User: The target is the ubiquitin-like modifier protein SAMP2 from Haloarculaceae: MDVTCEVLGGGTHELELDADATYGDVLEAVGLSTQEASVLVGDSPVPEDRRIEVDSVQVLRLIKGGATPGGT

The starting binder is this nanobody: QVQLQESGGGLVQAGGSLRLSCTTSGFTFEDYANSWFRQAPGEEREFVGRIGKYGNAKRYADSVKGRFTISRDNAKNTFYLQMNSLKTEDTAVYYCAANEYALNDLYWGQGTQVTVSS

Where do they meet?

Advisor: All structures and binding effects here are computed estimates, not measurements. Numbering runs sequentially along each chain.

The site spans a target strand, His13 to Leu17, a helix bearing acidic Asp25 and Glu28, and adjoining loops. The binder's CDR2 forms backbone hydrogen bonds with target Glu16 and Asp18 and lies against the helix, while CDR3's Tyr101 reaches target Glu28, Leu32 and Ser33. This design is the first baseline.

User: Is the K53S/Y101L mutant predicted to bind more strongly or weakly than the baseline?

Advisor: Far more weakly. Binder Lys53 and Tyr101 both rest against target Glu28 and hydrogen-bond to it, the lysine through its backbone. The mutant has no reliable pose, and neither substitution can be blamed alone.

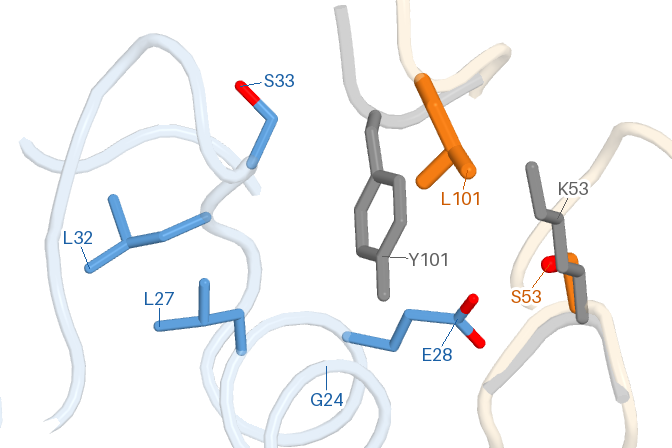
K53S/Y101L on the baseline pose near target Glu28, Leu32 and Ser33, with old side chains gray, new ones orange and target residues blue. Dashes in these pictures mark polar contacts in a single prediction; the text follows the consensus of the predictions, so the two can differ.

User: Does N99D/A102G improve predicted binding?

Advisor: It appears so, greatly, and this becomes the baseline. Neither CDR3 position has a steady contact beforehand, and Asp99 still has none. Gly102 now grazes target Gly31, while binder Leu103 gains packing and a backbone hydrogen bond there. Glycine may let the loop approach closer, though its effect isn't isolated.

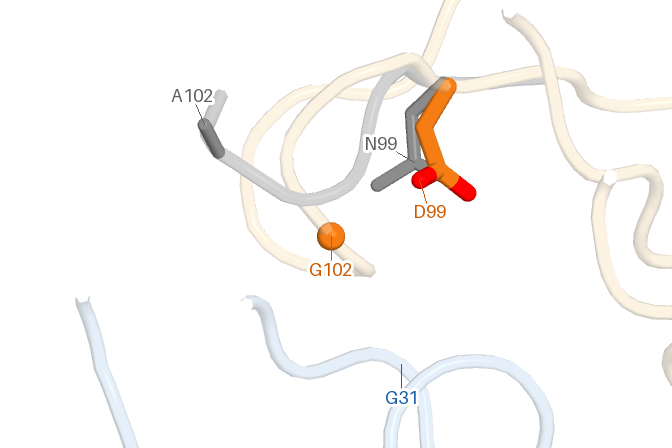
N99D/A102G near target Gly31, with the old binder laid onto the new pose.

User: Is R50M/Y54F predicted to strengthen or weaken binding?

Advisor: To weaken it sharply, leaving no dependable pose. Binder Arg50 hydrogen-bonds to the backbone of target Glu28, which methionine's side chain cannot do. Binder Tyr54 only brushes target Asp25, so the arginine seems the costlier loss.

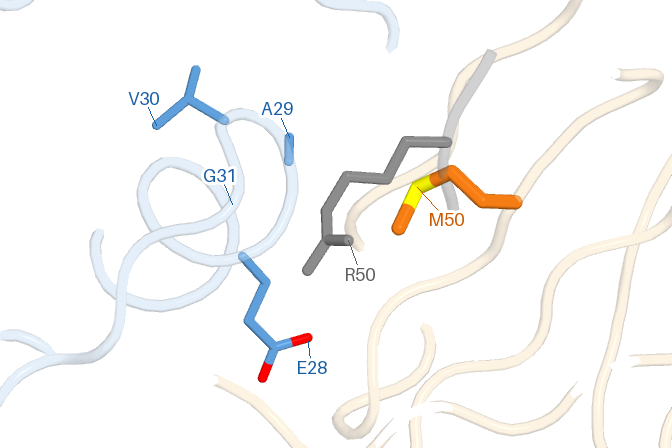
R50M beside target Glu28, Ala29 and Gly31.

User: True or false: A33N/Y54H is expected to bind less tightly than the baseline.

Advisor: False; predicted binding is roughly equal, and the baseline stays. CDR1 position 33 skims target Glu28 either way. Binder His54 gains hydrogen bonds to target Asp25 and Glu28, but binder Lys53 loses a salt bridge to Glu28, perhaps cancelling the gain.

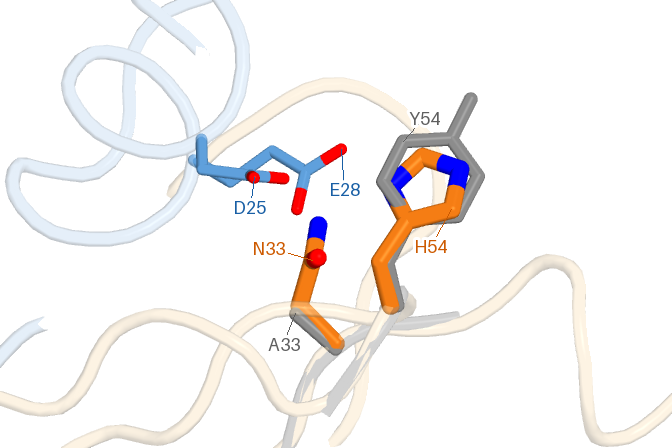
A33N/Y54H beside target Asp25 and Glu28.

User: What does K53R do to modelled affinity?

Advisor: Raises it, and the substitution is kept. Like lysine, Arg53 meets target Glu28 through a salt bridge, packing and a backbone hydrogen bond; its broader charged group may suit the carboxylate better. CDR3's contacts also change: Tyr101 gains target Glu28, Ser33 and Thr34, while Leu103 releases target Gly31.

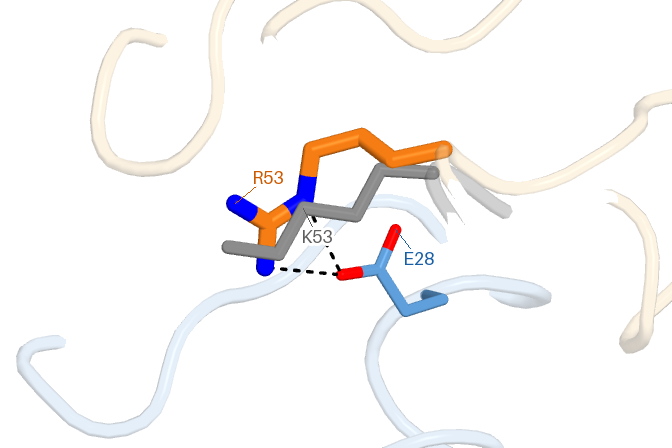
K53R beside target Glu28.

User: Would R53D/Y101E be worth keeping?

Advisor: No, predicted binding declines steeply, with no credible pose. Binder Arg53 and Tyr101 both contact target Glu28, so two acids in their place probably bring repulsion as well as removing the salt bridge.

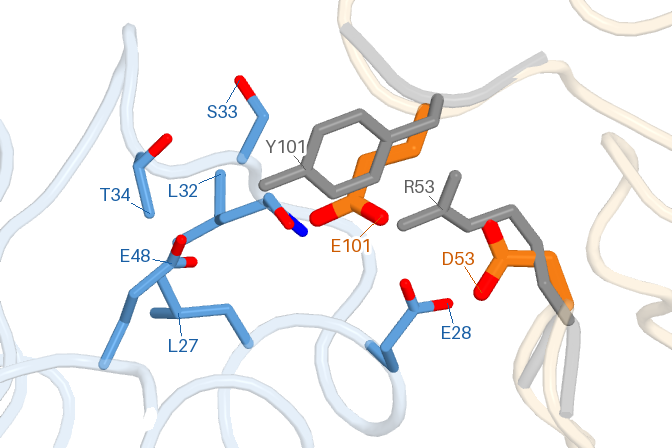
R53D/Y101E on the baseline pose near target Glu28, Ser33 and Thr34.

User: Is G52E/R53L a stronger or weaker binder in the predictions?

Advisor: Much weaker, and its placement is uncertain. Binder Gly52 sits at the edge of target Glu28, where glutamate could add crowding and like charge. Leucine also cannot replace Arg53's salt bridge.

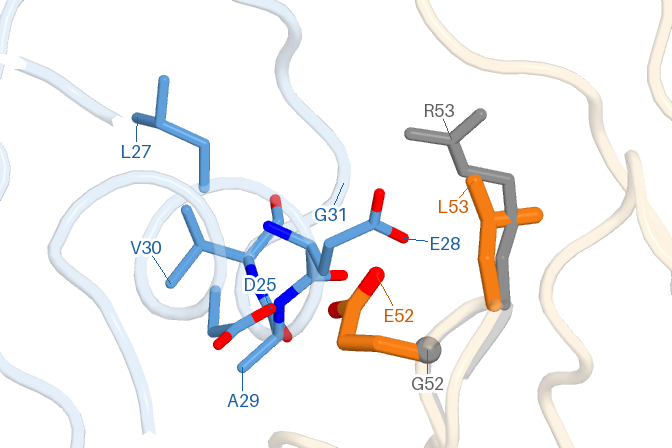
G52E/R53L on the baseline pose near target Asp25 and Glu28.

User: Is the binder improved by R50G/Y101K?

Advisor: It appears not; computed binding worsens greatly, and no clear pose emerges. Glycine removes the side chain that bonds to target Glu28's backbone, while lysine replaces a ring lying against target Glu28 and Ser33. Either could matter.

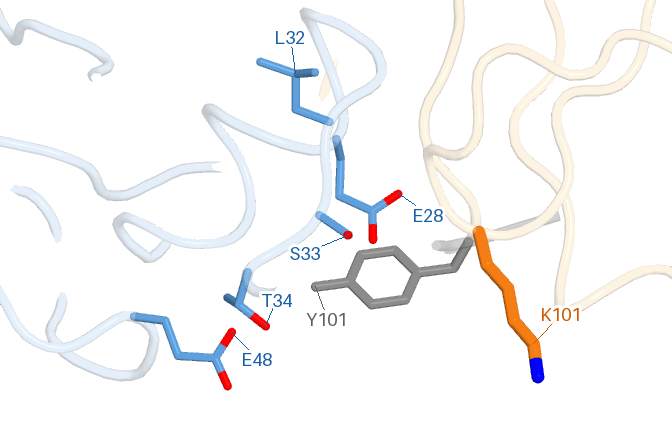
Y101K on the baseline pose near target Glu28, Ser33 and Thr34.

User: Should K58W/R59I strengthen or weaken binding?

Advisor: It is predicted to weaken it severely, with no trustworthy pose. Binder Lys58 pairs backbone to backbone with target Glu16. Binder Arg59 lies across target His13, Leu15 and Val30 and hydrogen-bonds to Ala29's backbone. Isoleucine lacks that reach and donor, though tryptophan may contribute too.

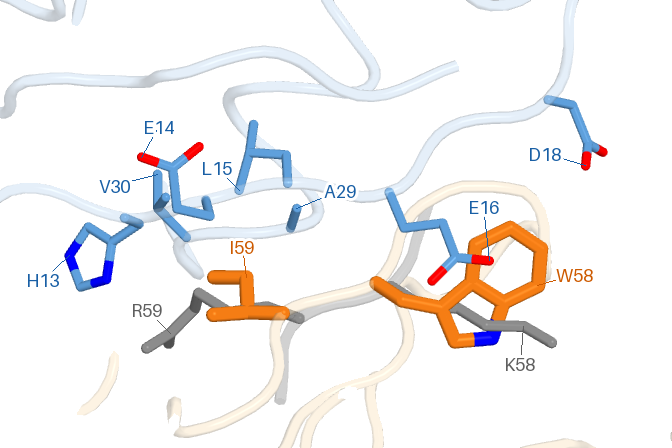
K58W/R59I beside target His13, Leu15, Glu16 and Ala29.

User: True or false: R50H/R59I is modelled to bind less tightly than the baseline.

Advisor: True, far less tightly, and it finds no convincing position. Both binder arginines donate hydrogen bonds to the backbone at the end of the target helix, which shorter replacements probably cannot reproduce.

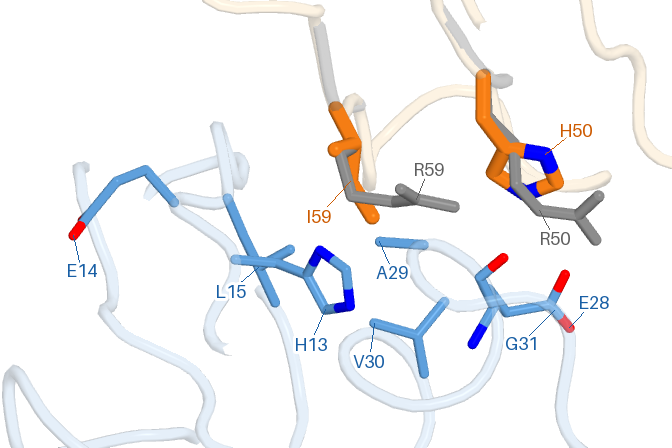
R50H/R59I on the baseline pose near target Leu15, Glu28 and Ala29.

User: What does Y101L/L106P do to predicted affinity?

Advisor: Raises it, and both substitutions join the baseline. Leu101 gives up tyrosine's hydrogen bond to target Thr34 but keeps Glu28 and Ser33 and adds Leu32, a plausible hydrophobic partner. Binder position 106 has no steady contact either way, though proline might shape CDR3, so credit cannot be assigned. Leucine's fit here suggests that K53S is the problem in K53S/Y101L, although the backgrounds differ.

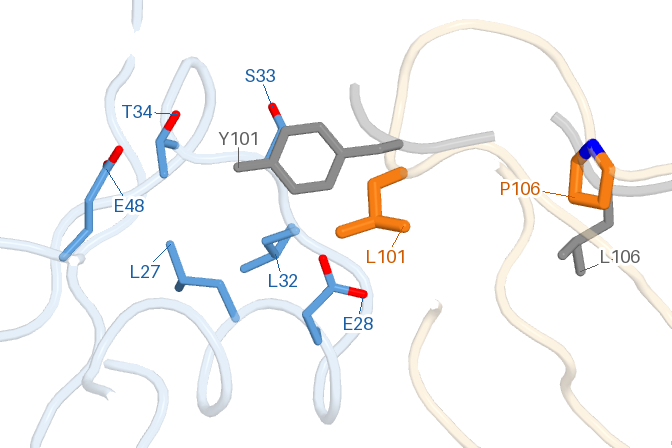
Y101L/L106P with target Glu28, Leu32, Ser33 and Thr34.

User: Would K58H/R59F be worth adopting?

Advisor: No, expected binding falls a long way. His58 retains the backbone bond to target Glu16. Phe59 still covers target His13 and Leu15 but loses Val30 and the hydrogen bond to Ala29, suggesting that packing alone is insufficient.

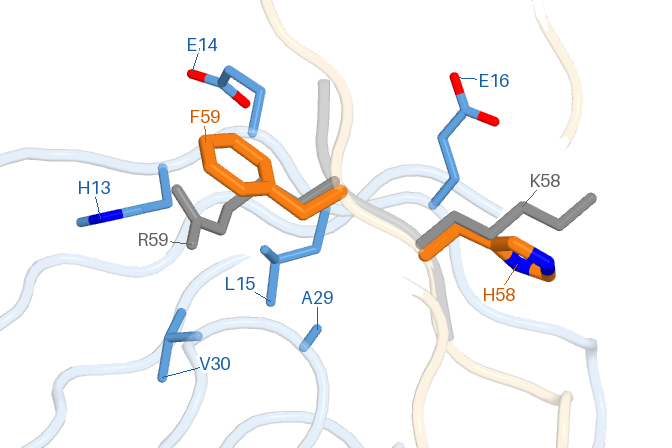
K58H/R59F beside target His13, Leu15, Glu16 and Ala29.

User: Is K58Y/L101K stronger or weaker than the baseline?

Advisor: Far weaker, as modelled, and the pose moves. Tyr58 keeps the backbone bond and adds packing with target Glu16. Lys101 only grazes target Ser33 and Glu36, so losing leucine's fit against target Glu28 and Leu32 is the likelier cause.

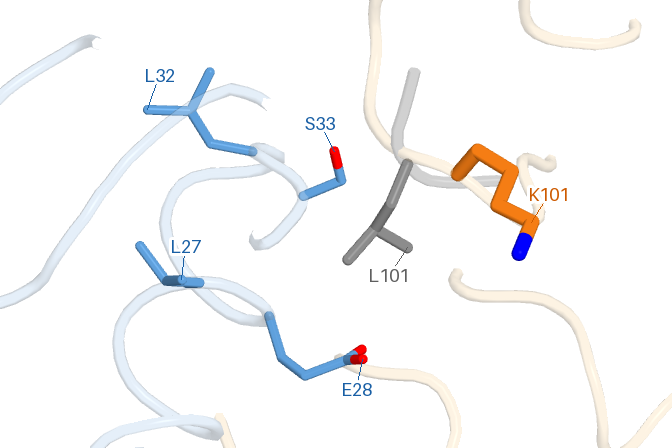
L101K beside target Glu28, Leu32 and Ser33.

User: Does Y54I improve the binder?

Advisor: It appears not; predicted binding worsens. In this baseline, binder Tyr54 leans on target Glu28, whereas isoleucine hardly reaches Asp25 or Glu28. Binder Leu101 also loses target Leu32 and Ser33, so the ring may help seat the neighbouring loop.

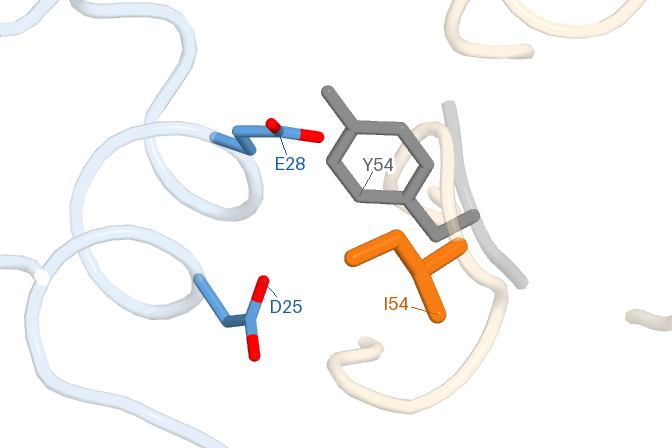
Y54I beside target Asp25 and Glu28.

User: Is R50S predicted to strengthen or weaken binding?

Advisor: To weaken it greatly. Binder Arg50 bonds to target Glu28's backbone and rests on Ala29 and Gly31. Serine bonds to Ala29's backbone instead, in a shifted pose. This lone substitution suggests that arginine's reach matters beyond simply supplying a hydrogen bond.

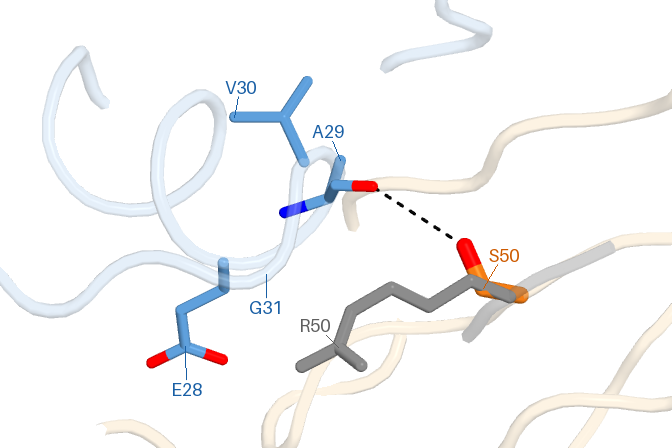
R50S beside target Glu28, Ala29 and Gly31.

User: True or false: N56T/A57V is predicted to bind less tightly.

Advisor: True, much less tightly, with no reliable pose. Binder Asn56 hydrogen-bonds to target Asp25 and Asp18's backbone, while binder Ala57 sits against Asp25. Two beta-branched side chains may crowd this close approach.

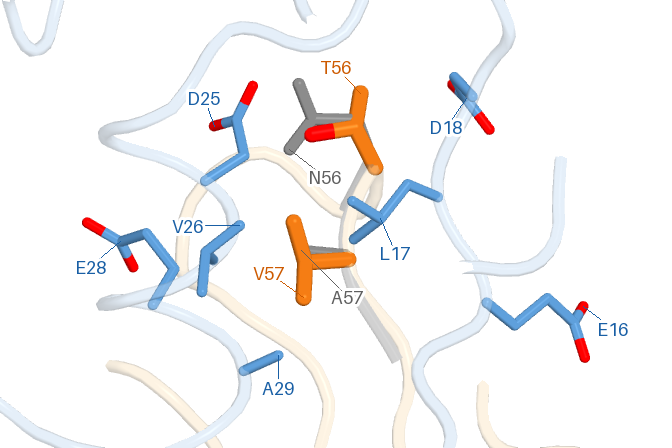
N56T/A57V on the baseline pose near target Asp18 and Asp25.

User: What does R59S do to computed affinity?

Advisor: Reduces it sharply. Serine scarcely reaches target His13, Leu15 and Ala29, losing arginine's packing and hydrogen bond. Binder Arg50, Tyr54 and Leu101 lose contacts too, suggesting that Arg59 steadies the wider interface.

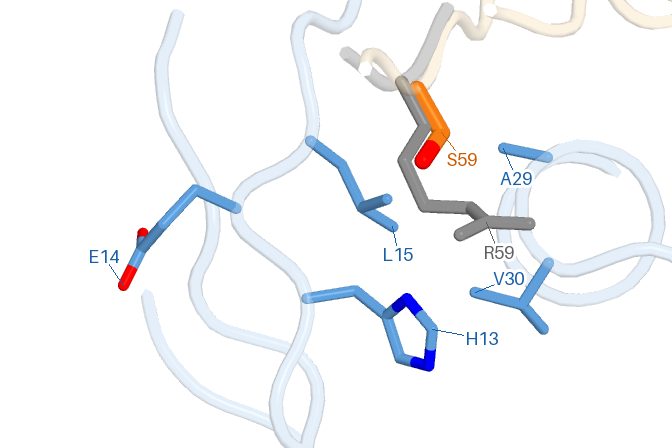
R59S beside target His13, Leu15 and Ala29.

User: Would Y54L/R59Y be worth keeping?

Advisor: No, predicted binding declines heavily. Leu54 only skims target Asp25 and Glu28. Tyr59 covers target His13, Leu15 and Ala29 but, like phenylalanine, misses Val30 and the backbone hydrogen bond. Both losses may contribute.

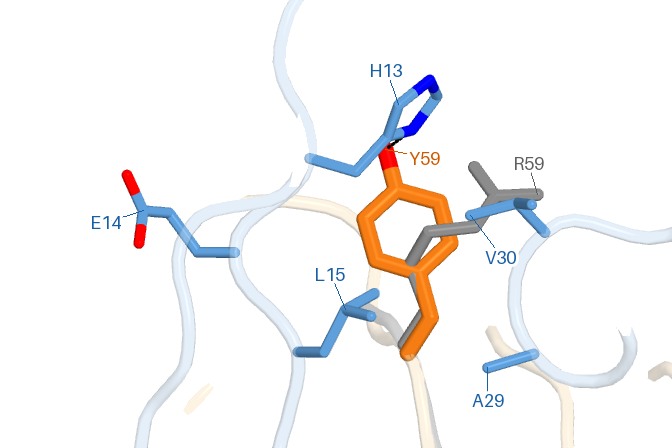
R59Y beside target His13, Leu15, Ala29 and Val30.

User: Which design ranks highest overall?

Advisor: The K53R/N99D/Y101L/A102G/L106P mutant, predicted to bind far better than the start, with a confidently modelled interface: QVQLQESGGGLVQAGGSLRLSCTTSGFTFEDYANSWFRQAPGEEREFVGRIGRYGNAKRYADSVKGRFTISRDNAKNTFYLQMNSLKTEDTAVYYCAADELGLNDPYWGQGTQVTVSS

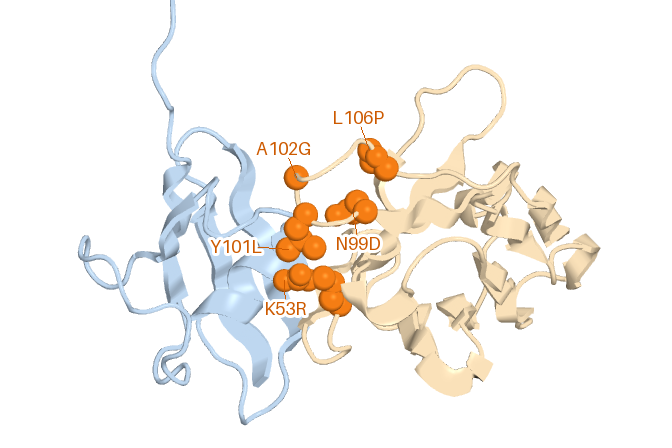
The final complex, with the target pale blue, the binder pale orange and side chains differing from the start as orange spheres.

User: What does this target want from a binder?

Advisor: The predictions favor arginines at binder positions 50 and 59, reaching the backbone of the target helix, and at 53, pairing with target Glu28. Around them, they favor a ring at 54, compact Asn56 and Ala57 near target Asp25, and backbone pairing from binder positions 56 and 58 to target Asp18 and Glu16. In CDR3, they favor Leu101 against target Leu32, together with Pro106, and Asp99 together with Gly102, each supported only as a pair.

They argue against shorter or aromatic replacements for Arg50 and Arg59, and against isoleucine at 54. Less certainly, because the substitutions come paired, they disfavor acids facing target Glu28, lysine at binder position 101 and beta-branching at 56 and 57.